Student: A leucine juts into this binding site from a loop of the target, a lipoprotein, and the binder is a nanobody.

The target sequence is: MKKLLVIAALLSLTACSKVSIENYEKISVGMEKAELEKVLGSADSCEEKTLHTNCVWGNESKNITVTLVSDRVTLFSKKGL

The starting nanobody is: QVQLQESGGGLVQAGGSLRLSCAASGSIIIVLYMGWYRQAPGKEREFVAGINIAGLTSYADSVKGRFTISRDNDTVYLQMNSLKPEDTAVYYCAALILYLDEGGDVHDYWGQGTQVTVSS

Here is the predicted structure of the unmutated complex.
């Protein structure tokens, strides 16, 4: 039981390996969502509005947030990197 | 409050040209992106062209080479050349706005739309 819980926790930690300052520096305004996802992987969450979508990679203390309009990067920011 | 004022729609023969404009006005704003979207009867609204604050442009495949988006401050223009009957739609201006006095939140704004009709 404890070994299984440790394995599950370790697997969840590997899902955040692409949230880094190195990858953040590869992002540019105008980048297509498909290209962005080659850099960062799939977003952990996205919130769609009428024109823009906000997507987040990482967790509350260490993340990259990207604002997309028509599947292109319009604004991006980082936290904890 | 941000206001979007669209103009330039109308009736034109196939092969003709129209120029749409849209001005964003408001207090203490940054216009991060402006774009044009269109909706034909019975169809979903679709992206036409967009321009960001850095001047980077993007176009739907169906309009590449015929339409040109440009921006002068908080006014966006869409030059539409070689118009086809399938370009007939209501054209909407849209803007992504950052309010300088609200801690950096972004907001979507949409114009009322302008009719473009291309007759054969």
């Amino acid at each position: 039981m404890k070994k299984l819980l440790v394995i599950a926790a370790l697997l969840s930690l590997t899902a955040c390996s692409k949230v880094s300052i190195e990858n953040y520096e590869k992002i540019s305004v105008g980048m297509e969502k498909a290209e962005l996802e080659k850099v960062l992987g799939s977003a952990d969450s996205c919130e769609e509005k009428t024109l823009h979508t906000n997507c987040v990679w990482g967790n509350e203390s260490k993340n990259i947030t990207v604002t997309l309009v028509s599947d292109r990067v319009t604004l991006f920011s980082k936290k904890g990197l | 409050q941000v206001q979007l004022q669209e103009s330039g729609g109308g009736l034109v023969q196939a092969g003709g040209s129209l120029r749409l404009s849209c001005a964003a006005s408001g207090s203490i704003i940054i216009v991060l992106y402006m774009g044009w979207y269109r909706q034909a009867p019975g169809k979903e609204r679709e992206f036409v062209a967009g321009i960001n604050i850095a001047g980077l442009t993007s176009y739907a495949d169906s309009v590449k080479g015929r339409f040109t988006i440009s921006r002068d401050n908080d006014t966006v223009y869409l030059q539409m050349n070689s118009l086809k009957p399938e370009d007939t739609a209501v054209y909407y201006c849209a803007a992504l706005i950052l309010y300088l006095d609200e801690g950096g939140d972004v907001h979507d704004y949409w114009g009322q739309g302008t009719q473009v009709t291309v007759s054969s």

Numbering runs sequentially along each chain, with no antibody scheme. How do they meet?

Tutor: That leucine, the target's Leu51, lies against the binder's Tyr33, Tyr37, Ala94 and Trp110. The binder's Asp108 hydrogen-bonds to the loop from Thr50 to His52, while CDR2 reaches the target's Val29, Gly30 and Arg72. All the structures and binding effects here come from computation, not measurement.

Student: Would changing alanine 95 to lysine, in CDR3, make predicted binding worse or better?

Tutor: Neither. Both side chains only graze the target's Leu51, so the added charge seems to find no use. The binder's Ser58 loses contact with the target's Arg72, and the starting design remains the parent, our best so far.

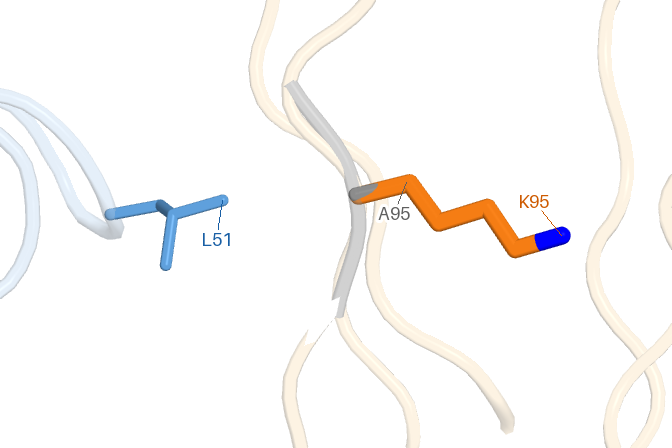
Alanine 95 to lysine beside Leu51, with the old side chain gray, the new one orange and target residues blue. The close-ups each come from a single predicted structure, whose polar contacts are dashed; some don't hold up in repeat predictions, and the text doesn't count them.

Student: Is the predicted effect of leucine 96 to lysine with valine 106 to serine positive, negative or null?

Tutor: Strongly negative. In the parent, both CDR3 residues rest on the target's His52, and Leu96 also meets Thr74. The mutant has no reliable pose. Replacing that nonpolar cover with polar groups may be the cause.

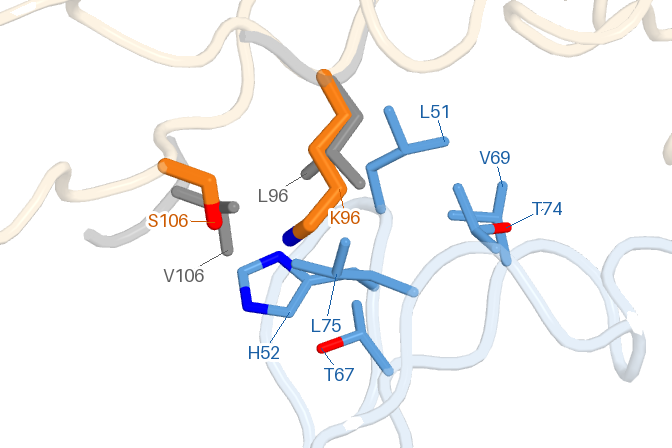
Leucine 96 to lysine and valine 106 to serine, overlaid on the parent's pose near the target's His52 and Thr74.

Student: Is tyrosine 33 to leucine with leucine 96 to tryptophan expected to be deleterious?

Tutor: Yes, deleterious. Tyr33, in CDR1, covered the target's Leu51 and Val69. The mutant docks differently, with Leu33 on the target's Val29 and Leu75, and Trp96 on Val29 instead of His52 and Thr74. Both replacements are hydrophobic, so shape probably matters too.

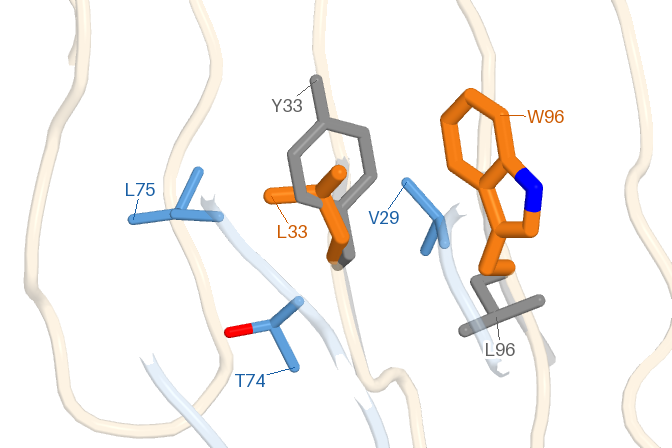
Tyrosine 33 to leucine and leucine 96 to tryptophan near the target's Val29 and Leu75, with the parent overlaid on the new pose.

Student: Would leucine 56 to glutamine, in CDR2, weaken or strengthen modelled binding?

Tutor: Strengthen it, and this mutant becomes the parent. Leu56 lay on the target's Gly30, whereas Gln56 only brushes Val29 and Gly30, so contacts don't explain the gain. A polar amide may simply suit a partly exposed spot.

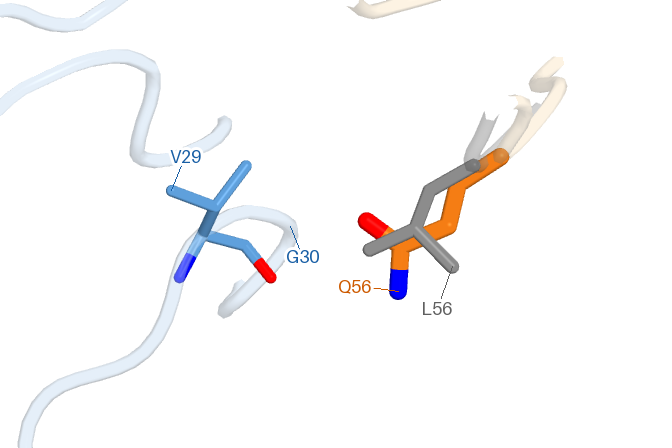
Leucine 56 to glutamine beside the target's Val29 and Gly30.

Student: What effect does valine 106 to glutamine have on predicted affinity?

Tutor: Essentially null, so the parent stays. Gln106 keeps valine's contact with the target's His52 and adds hydrogen bonds to His52, Asn54 and Thr67, but the binder's Leu96 leaves Thr74. That loss, or the cost of pulling polar groups from water, may offset the bonds.

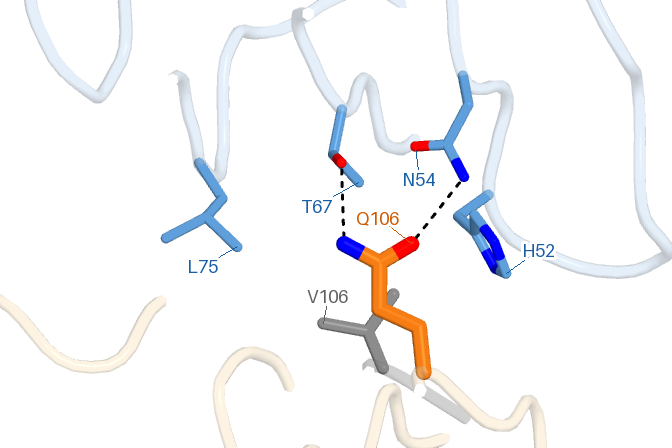
Valine 106 to glutamine among the target's His52, Asn54 and Thr67.

Student: Is it deleterious to combine tyrosine 33 to asparagine, alanine 94 to leucine, leucine 96 to glycine and valine 106 to aspartate?

Tutor: Yes, severely in the prediction, and no dependable pose emerges. These positions enclosed the target's Leu51 and His52. The edits remove nonpolar surface and may crowd Leu51 at position 94, but their effects can't be separated.

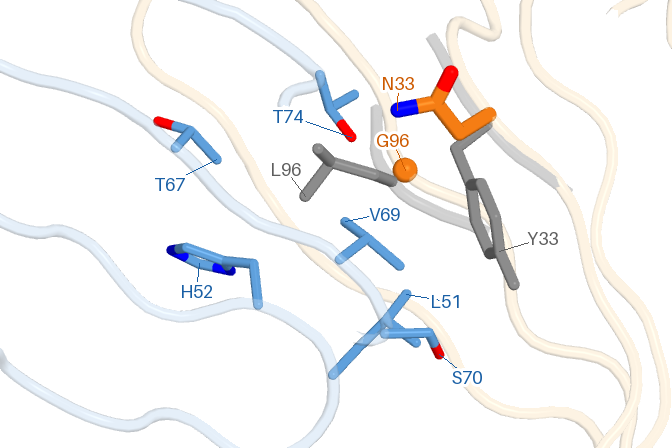
Tyrosine 33 to asparagine and leucine 96 to glycine, overlaid on the parent's pose around the target's Leu51, His52 and Val69.

Student: Would tyrosine 33 to asparagine, leucine 96 to glycine, valine 106 to tyrosine and aspartate 108 to histidine leave predicted binding worse or better?

Tutor: Far worse, with no trustworthy pose. The parent's Asp108 bonds to the backbone of the target's Thr50, Leu51 and His52, and to the Thr50 and His52 side chains. Histidine is unlikely to reproduce that carboxylate network, though the other edits also disturb packing on this loop.

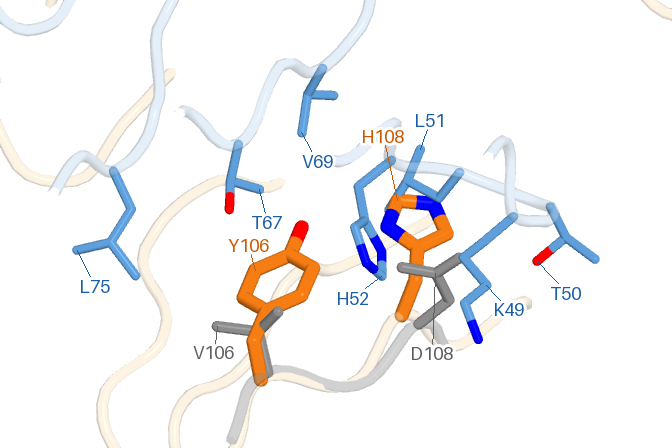
Aspartate 108 to histidine and valine 106 to tyrosine, overlaid on the parent's pose by the target's Thr50, Leu51 and His52.

Student: Is the computed effect of asparagine 52 to tyrosine, in CDR2, positive, negative or null?

Tutor: About null, and it isn't kept. Asn52 skimmed the target's Val29 and Gly30. Tyr52 lies against Arg72 and Thr74 and hydrogen-bonds to the Val69 backbone. The binder's Gln56 also gains contact with Val29, and Leu96 with Val69. Why these additions bring no benefit is unclear.

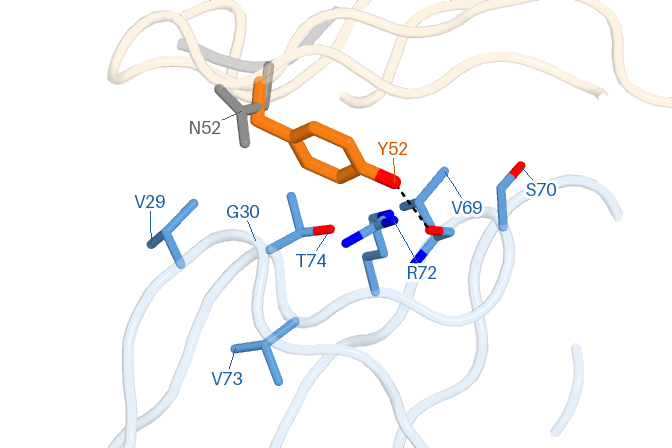
Asparagine 52 to tyrosine near the target's Val69, Arg72 and Thr74.

Student: Is serine 58 to alanine, also in CDR2, predicted to harm binding?

Tutor: Yes, it is harmful. Both residues sit against the target's Arg72, so the contacts offer no explanation for the cost of removing the hydroxyl.

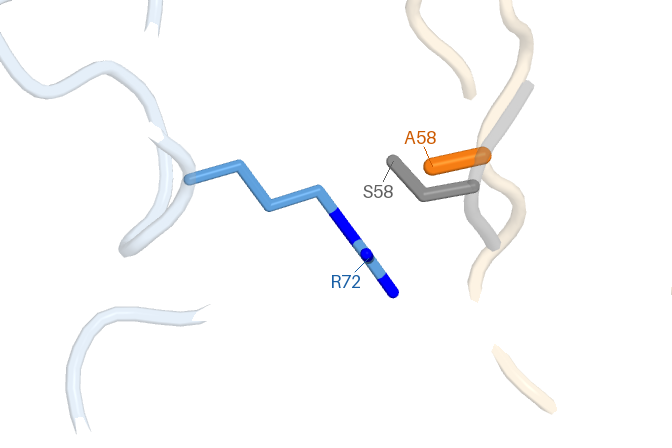
Serine 58 to alanine beside the target's Arg72.

Student: Would modelled binding fall or rise with tyrosine 33 to threonine, leucine 96 to methionine, valine 106 to arginine and aspartate 108 to tyrosine?

Tutor: It falls steeply, and the binder can't be placed with confidence. All four original residues touched the target's Leu51 or His52. Shrinking the ring at 33 while swapping a compact carboxylate for a bulky ring at 108 plausibly spoils that fit.

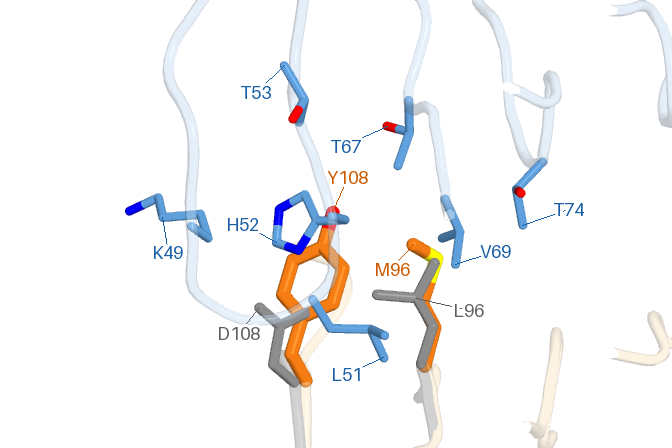
Aspartate 108 to tyrosine and leucine 96 to methionine, overlaid on the parent's pose near the target's Leu51 and His52.

Student: What is the predicted effect of leucine 32 to phenylalanine, glutamine 56 to glycine, leucine 96 to arginine and aspartate 108 to tyrosine?

Tutor: Very negative, without a credible pose. The binder's Leu32 only grazed the target's Thr74 and Leu75, and Gln56 was similarly peripheral. Leu96 and Asp108 both held the target's His52, making those edits the likelier causes, though neither is isolated.

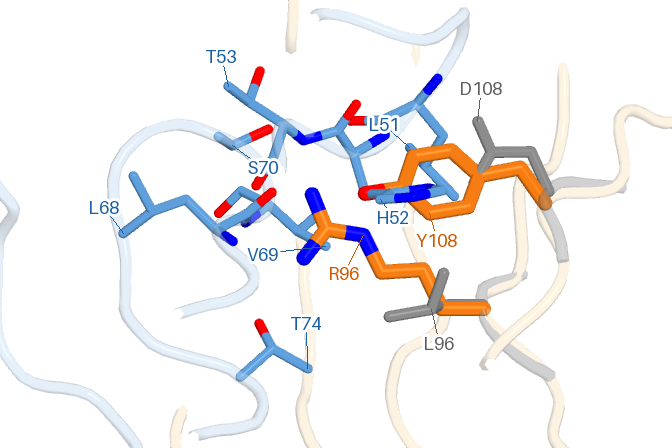
Aspartate 108 to tyrosine and leucine 96 to arginine, overlaid on the parent's pose near the target's Leu51, His52 and Thr74.

Student: Is alanine 95 to proline with leucine 96 to glycine expected to be deleterious?

Tutor: Yes, badly so, and the pose is uncertain. Ala95 hardly met the target's Leu51, but proline could distort the base of CDR3. Glycine adds flexibility and removes the side chain that lay on His52 and Thr74.

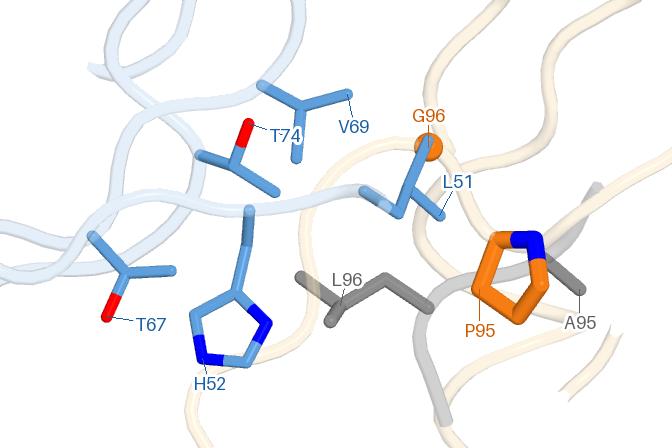
Leucine 96 to glycine and alanine 95 to proline, overlaid on the parent's pose near the target's Leu51, His52 and Thr74.

Student: Would isoleucine 53 to tyrosine with valine 106 to glutamine make predicted binding worse or better?

Tutor: Better, and both edits enter the parent. Ile53, in CDR2, had no stable contact, whereas Tyr53 reaches the target's nonpolar Val29 and Leu75. Gln106 trades packing on His52 for hydrogen bonds to His52, Asn54 and Thr67. The binder's Gln56 settles on Val29, and Leu96 leaves Thr74. Since Gln106 alone was neutral, the tyrosine appears to make the difference, at least in this pairing.

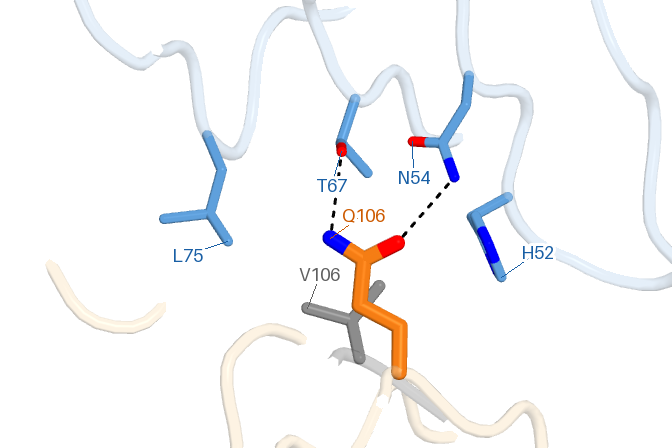
Valine 106 to glutamine beside the target's His52, Asn54 and Thr67.

Student: On this parent, is the computed effect of serine 58 to alanine positive, negative or null?

Tutor: Roughly null, so serine stays. Either residue still touches the target's Arg72. The same edit hurt earlier, so its cost seems to depend on the rest of the binder.

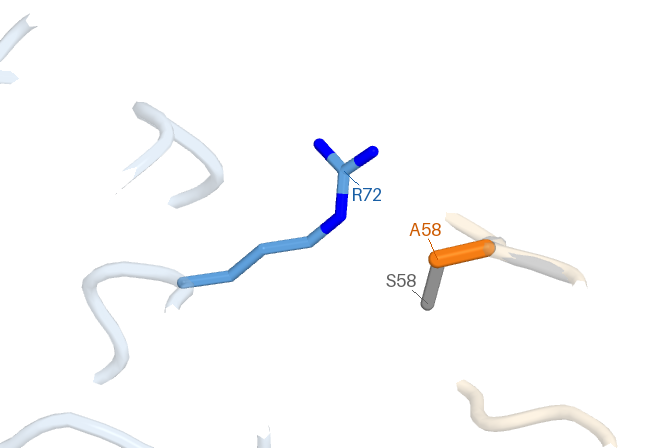
Serine 58 to alanine against the target's Arg72.

Student: Is asparagine 52 to aspartate with tyrosine 53 to lysine deleterious in the predictions?

Tutor: Yes, deleterious. Asp52 skims the target's Val29 and Gly30 as asparagine did, but Lys53 gives up the contacts with Val29 and Leu75, and the binder's Gln56 slips off Val29. Charges probably suit this nonpolar patch less well than a ring does.

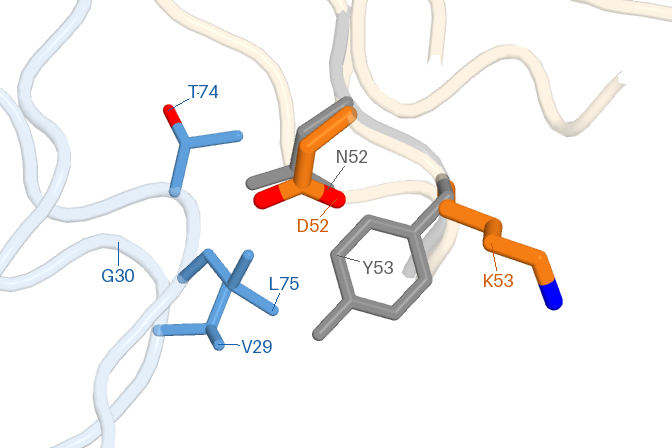
Tyrosine 53 to lysine and asparagine 52 to aspartate near the target's Val29, Gly30 and Leu75.

Student: Would asparagine 52 to tyrosine, alanine 54 to arginine, serine 58 to alanine and histidine 107 to glutamine worsen or improve predicted binding?

Tutor: Improve it, and all four are kept. Tyr52 replaces glancing contacts with packing on the target's Val29, Arg72 and Thr74, plus a hydrogen bond to the Val69 backbone. Arg54 leans on Val29, which alanine scarcely reached, and Gln56 gains Gly30. Position 58 stays on Arg72, and 107, in CDR3, has no lasting contact either way. Fuller coverage of Val29 may help, but no single edit can be credited.

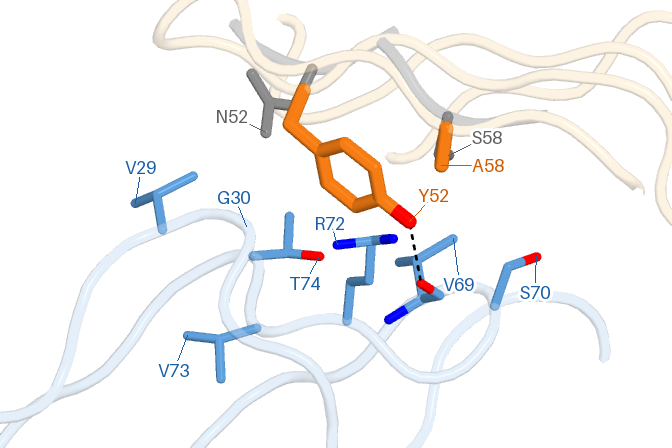
Asparagine 52 to tyrosine and serine 58 to alanine near the target's Val29, Val69, Arg72 and Thr74.

Student: Which design is best overall?

Tutor: That last mutant, predicted to bind far better than the start, with a confidently modelled interface. It carries Tyr52, Tyr53, Arg54, Gln56, Ala58, Gln106 and Gln107.

Its sequence is: QVQLQESGGGLVQAGGSLRLSCAASGSIIIVLYMGWYRQAPGKEREFVAGIYYRGQTAYADSVKGRFTISRDNDTVYLQMNSLKPEDTAVYYCAALILYLDEGGDQQDYWGQGTQVTVSS

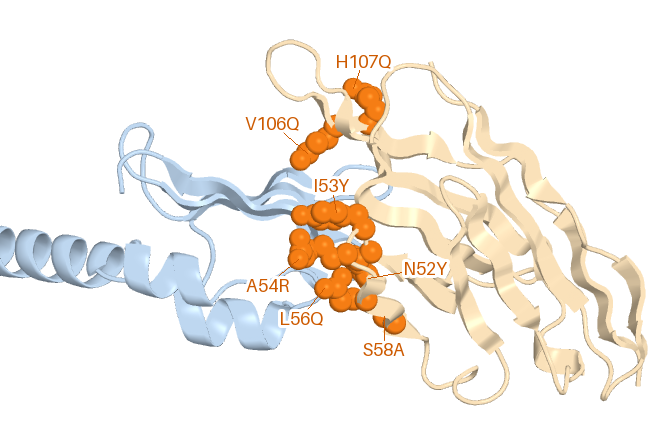
The final complex, with the target pale blue, the binder pale orange and side chains that differ from the start as orange spheres.

Student: What does this target want from a binder?

Tutor: The predictions favor keeping the enclosure around the target's Leu51: aromatic Tyr33, Tyr37 and Trp110, with small Ala94. They favor Asp108's carboxylate bonding to that loop and nonpolar Leu96 against His52, while Tyr37 and Phe47 hold the target's Ser70. Binder position 106 accepts valine or a hydrogen-bonding glutamine.

The gains come with CDR2 edits around the target's Val29. The favored set has an aromatic ring at 53 and polar glutamine at 56, which finally bonds to the Val29 backbone. Tyr52 and Arg54 join them as part of a combination, with a small residue at 58 against the target's Arg72.

Avoid charging 52 and 53 together, and be wary of replacing Tyr33, Leu96 or Asp108. Every mutant that alters any of those three is predicted to bind worse, although each also carries other edits.